A binder for this site on a bacterial cupin domain must cover a largely hydrophobic stretch of β-sheet while accommodating the polar and charged side chains in and around it.

Target sequence: MSTDEYYFKEGCFIQEWHNAPDDETVSVAHVRVEPRQTTKLHALTATTERYIMLQGRGQVTVGSKSWLVEAGDVVVIPPDQAQAIENLEDQDLVFLAVCTPRFDIENYQELQP

Starting minibinder, 68 residues: GKKFPPLIKLLNGKIYILETLPEEDDLYTVHFIEIDKEGNIEVEIKKVKNPSEEELEKRFEEYIKKNQ

Predicted starting complex, target first:
């Protein structure tokens, strides 16, 4: 793995594991949310996103619903739905973000009031 | 504990991932992940004591083979 981790505007650290122009069908990113942080509310146009929870406990918001998640859980975020996740612990919250079709920043919608 | 890099393989339109999380006493939680073209996800979890990179690579290849 040679891709550098970077801080993304929604409030998390991202390392893109797979996001290639010659594979439009899917992308995979490693996401790390620092202790007690909450990502900013956002949505992806025409893109289903899935969180595969790997470490920690969080509270995820999808649309108008919120619930607790932990390692081993999978969250499905339908296209155009508002999403955010809060790290409820004093350790990093870690998950994979899987987008179908692949993540494209042009589809990213900031929903922060 | 020692951190292992993830293993990723693209095969027949699917993405396969092995990711590890160190635990106590040289125990590791190993996530085996299969993602299909539609984004459907299957996760298999194993506990492995004191693995090497070579052992993890072998387990990953076996996982991929059995899921084809």
């Amino acid at each position: 793995m040679s891709t550098d981790e970077y801080y993304f505007k929604e409030g998390c650290f991202i390392q893109e594991w797979h996001n290639a122009p010659d594979d439009e069908t899917v992308s995979v990113a490693h996401v790390r949310v620092e202790p007690r942080q909450t990502t900013k509310l956002h949505a992806l146009t025409a893109t289903t996103e899935r969180y595969i929870m790997l470490q920690g406990r969080g509270q995820v918001t999808v649309g108008s619903k919120s619930w607790l998640v932990e390692a081993g859980d999978v969250v499905v975020i339908p296209p155009d739905q508002a999403q955010a996740i809060e790290n409820l612990e004093d350790q990093d919250l870690v998950f994979l973000a899987v987008c179908t079709p692949r993540f494209d920043i042009e589809n990213y919608q900031e929903l922060q009031p | 504990g020692k951190k292992f890099p993830p293993l990723i393989k693209l095969l027949n339109g699917k993405i396969y991932i092995l990711e590890t999380l160190p635990e106590e006493d040289d125990l590791y939680t190993v996530h085996f992940i299969e993602i299909d073209k539609e984004g459907n996800i299957e996760v298999e979890i194993k506990k492995v004591k004191n693995p090497s990179e070579e052992e993890l690579e072998k387990r990953f290849e076996e996982y991929i083979k059995k899921n084809q």

The binder lays its own strands across target W17, H18, I52, L54 and V98. All structures are computed, and the effect of each replacement is inferred from the predicted interface rather than measured.

## E19→H

The E19→H mutant shows a predicted gain in affinity. In the binder's second strand, glutamate rests against target L54, whereas histidine reaches both L54 and W17. A compact, largely neutral ring probably suits these nonpolar neighbours better than a carboxylate. This mutant becomes the parent sequence.

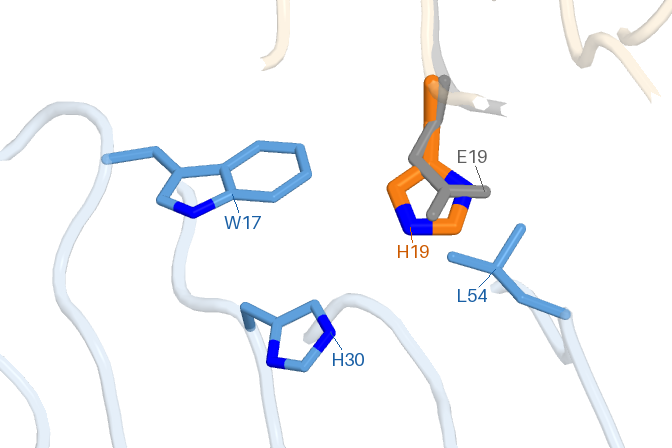
E19→H, with the old side chain in gray, the new one in orange, and target W17, H30 and L54 in blue. Here and below, any dashes link polar atoms that lie close in one sampled model; the description keeps to bonds found in a majority of the models.

## I45→L

Modelled binding of I45→L is weaker than that of the parent sequence. Isoleucine, in the fourth strand, only grazes target G72, and leucine makes no lasting contact. So marginal a contact hardly explains the loss, and I45 stays.

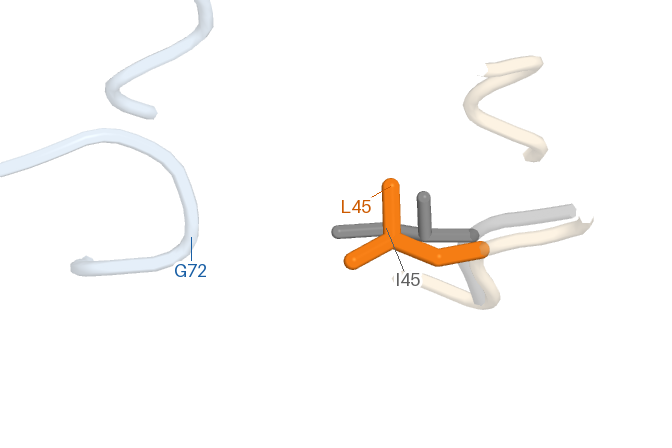
I45→L beside target G72.

## H19→S

H19→S likely disfavors complex formation to a large degree. The mutant cannot be placed reliably on the target, so its contacts are unknown. Serine is presumably too small to span target W17 and L54 as histidine does.

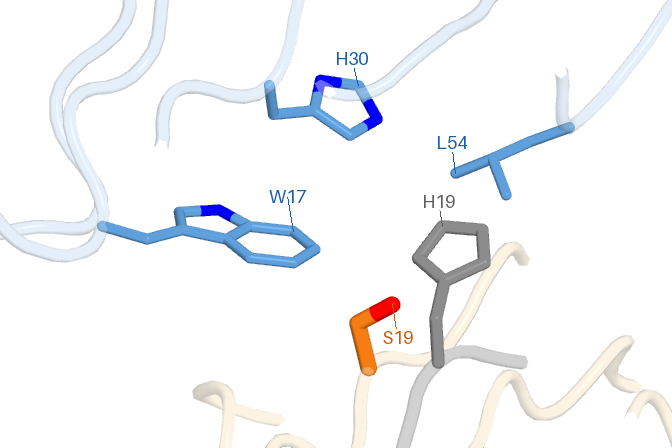
H19→S with target W17, H30 and L54.

## H19→R

In the prediction, H19→R looks like a far worse binder than the parent sequence. Again, no dependable binding arrangement emerges. Arginine has ample reach, but its flexible, charged side chain may be a poor substitute for a ring against target W17 and L54. H19 is retained.

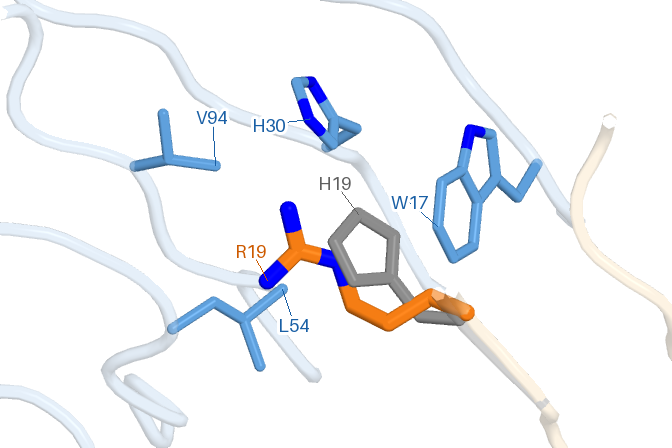
H19→R laid onto the pose of the parent sequence, with target W17, H30, L54 and V94.

## I15→L

The computed effect of I15→L is improved target engagement. This second-strand residue keeps its contact with target H18 and exchanges V26 for V28, while binder L10 comes away from H18. Moving the side-chain branch farther from the backbone may give a better fit at the same size. L15 joins H19 in the parent sequence.

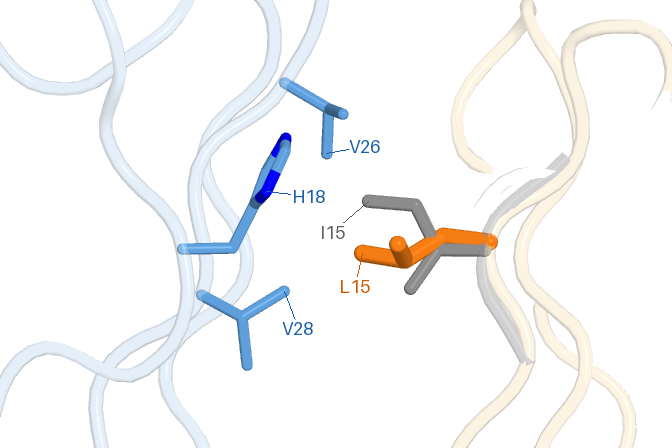
I15→L with target H18, V26 and V28.

## I35→A

Predicted engagement of the target wanes sharply with I35→A. Isoleucine, in the third strand, lies against target V98, while the alanine mutant has no well-defined placement. The shorter side chain probably leaves a hydrophobic patch uncovered, and I35 is kept.

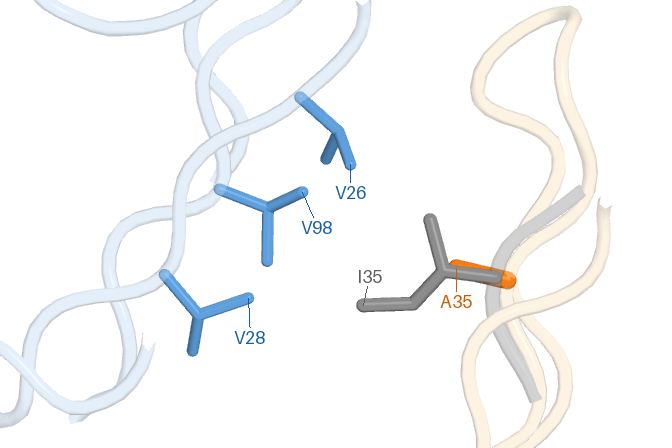
I35→A with target V26, V28 and V98.

## P6→A

P6→A brings a large loss in predicted affinity. Both residues contact target W17 from a binder loop, but in the mutant, binder I41 loses its contact with target V74. Proline may hold the loop in a shape that helps seat the rest of the binder. The replacement is not carried forward.

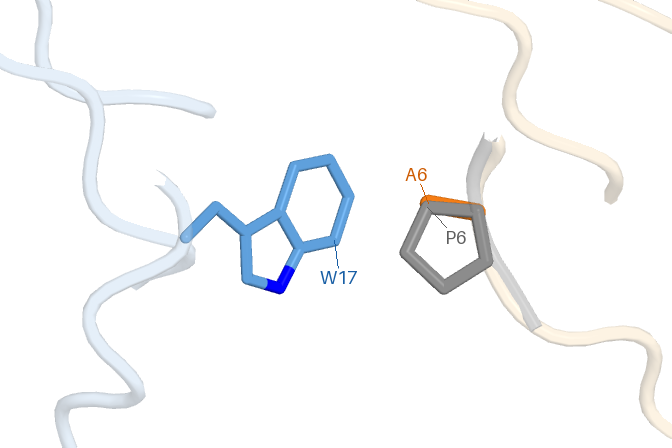
P6→A beside target W17.

## H19→W

For H19→W, binding is expected to be much weaker than that of the parent sequence. Tryptophan still meets target W17 and L54, yet binder I33 separates from target I52, and binder I41 from target V74. The larger ring plausibly keeps its local contacts at the expense of packing elsewhere, and histidine remains.

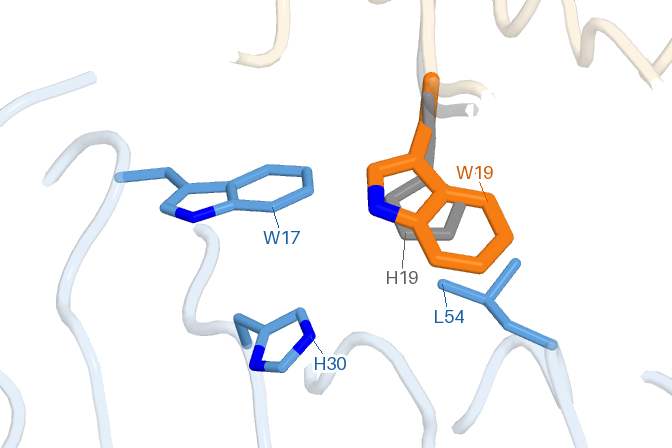
H19→W with target W17, H30 and L54.

## L10→K

L10→K is predicted to favor complex formation strongly. Leucine, in the first strand, only brushes D23 in a target loop. Lysine lies along D23, forms a salt bridge with it and donates a hydrogen bond to target T25. These polar interactions appear to outweigh the lost contact between binder L15 and target V28. The parent sequence now carries K10, L15 and H19.

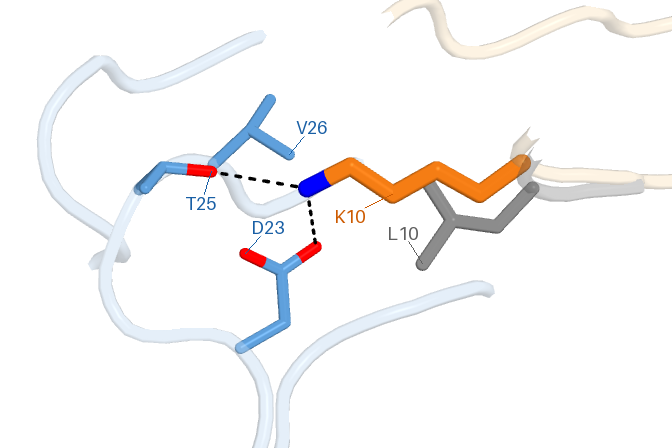
L10→K with target D23, T25 and V26.

## P6→V

As modelled, P6→V looks like a worse binder than the parent sequence. Valine preserves the contact with target W17, but binder L21 shifts from target Q55 to L54, and binder L15 loses target V26. As with alanine, the changes appear elsewhere, suggesting that proline contributes backbone geometry as well as nonpolar surface. P6 stays.

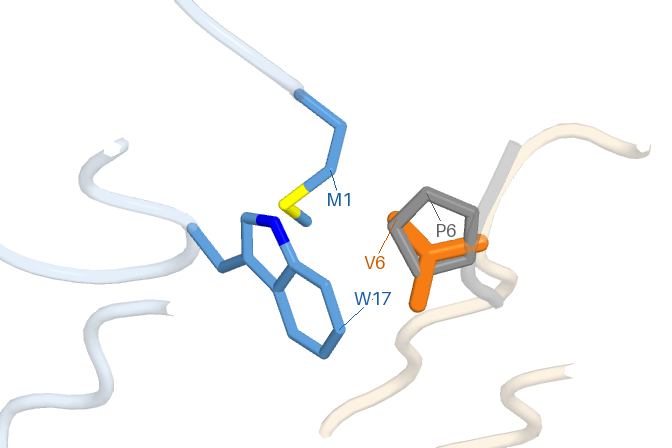
P6→V with target M1 and W17.

## E53→D

With E53→D, computed target engagement is comparable to that of the parent sequence. Neither acidic residue makes a sustained target contact from the binder's helix. Binder L15 loses its contact with target V26 at no evident cost, and the replacement is not adopted.

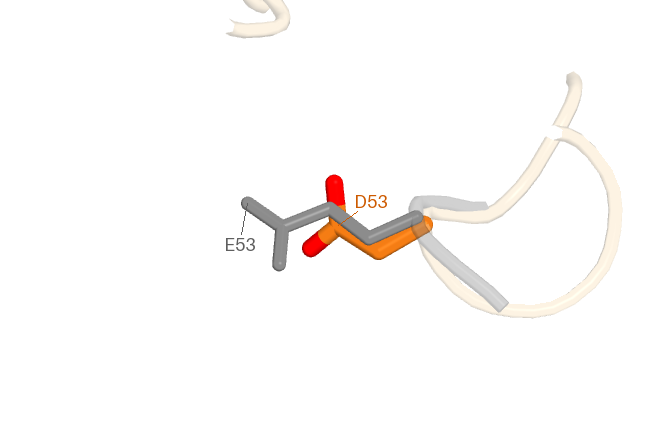
E53→D, with no target residue close enough to draw.

## E38→D

Predicted engagement persists unchanged with E38→D. Both versions of this binder loop residue only skim target R50, and neither forms a salt bridge with it despite the opposite charges. The parent sequence keeps E38.

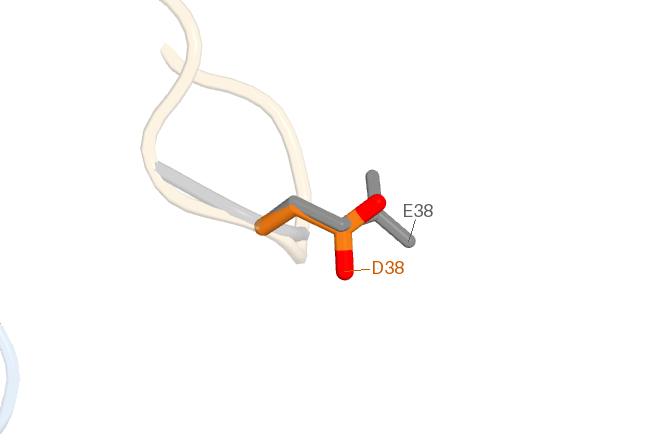
E38→D, shown without target residues.

## I45→E

I45→E gives essentially no change in predicted affinity. Neither side chain holds a contact with the target in this background, which may be why a charge is tolerated. The contacts leave the earlier loss with leucine unexplained, and I45 is retained.

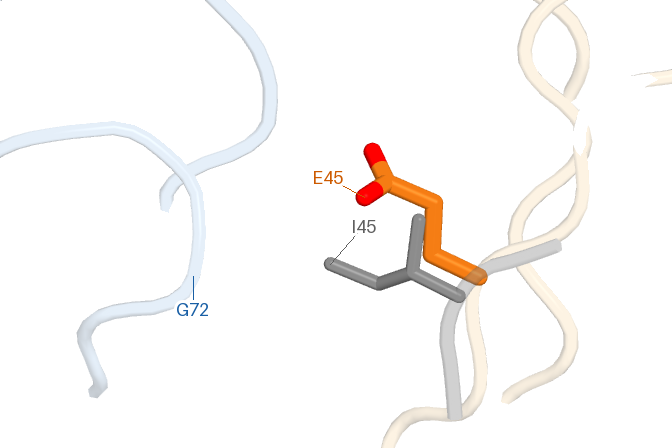
I45→E beside target G72.

## S52→T

Modelled binding of S52→T is on par with that of the parent sequence. This binder loop position has no persistent target contact with either residue, so the added methyl group presumably has nothing to cover. Serine stays.

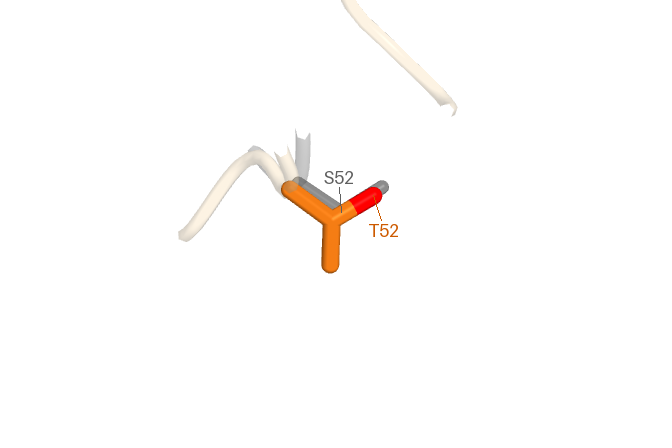
S52→T, with no target residue near enough to appear.

## V43→I

V43→I likely leaves complex formation unaffected. In the fourth strand, isoleucine turns valine's glancing contact with target I52 into fuller packing, but binder I41 loses target V98. The two changes may cancel, and V43 is kept.

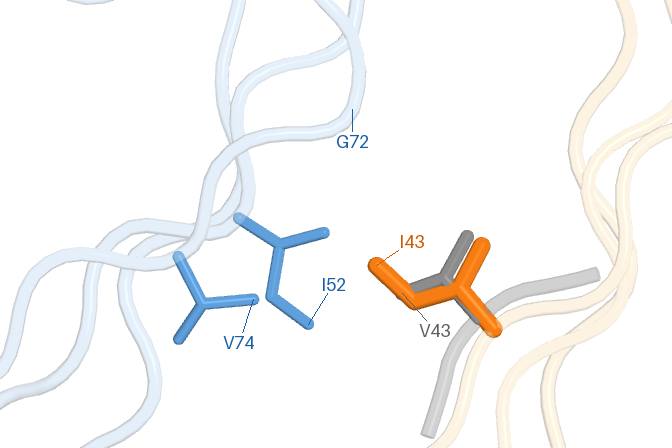
V43→I with target I52, G72 and V74.

## E57→K

In the prediction, E57→K looks like neither a better nor a worse binder than the parent sequence. This helix position makes no lasting target contact before or after the charge reversal, which probably accounts for its indifference. The replacement is not adopted.

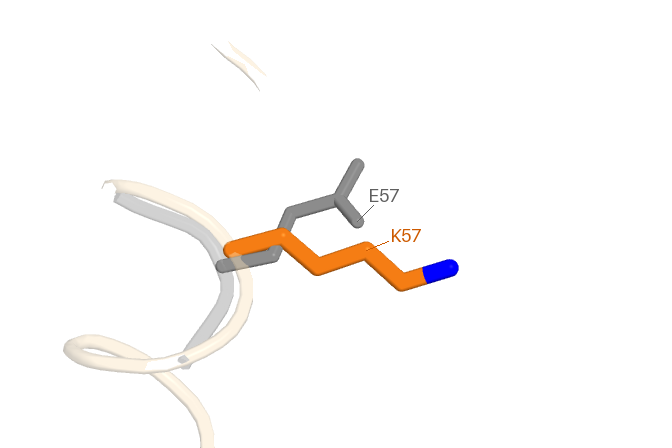
E57→K, with no target residue in range.

## The final design

The best design combines L10→K/I15→L/E19→H and is predicted to bind far better than the starting design, with a confidently modelled interface.

Final sequence: GKKFPPLIKKLNGKLYILHTLPEEDDLYTVHFIEIDKEGNIEVEIKKVKNPSEEELEKRFEEYIKKNQ

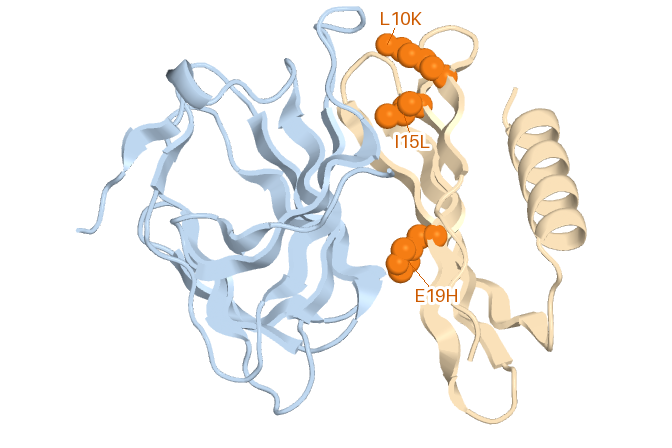
The whole final complex, with the target in pale blue, the binder in pale orange and the side chains of L10→K/I15→L/E19→H as orange spheres.

The predictions favor a binder that meets this sheet with a mostly aliphatic face. Binder P6, I8 and I17 gather around target W17, and binder L15 covers target H18 and V26, where leucine does better than isoleucine. Binder I33, I35 and I41 together cover target I52, V74 and V98. Binder H31 and L21 meet target L54 and Q55 respectively, and the backbone of binder G39 forms a hydrogen bond with target R50. Of these binder positions, only 6, 15 and 35 are tested by replacement, so the roles of the others rest on modelled contacts alone.

Two further binder positions favor more specific chemistry: lysine at 10, to pair with target D23 and T25, and histidine at 19, whose modest ring spans target W17 and L54. The predictions argue against serine, arginine or tryptophan at 19, against shortening I35 to alanine, and against exchanging P6 for alanine or valine. Replacements at binder positions with little or no target contact bring no predicted gain unless, as at position 10, they add an interaction that appears to outweigh any packing lost.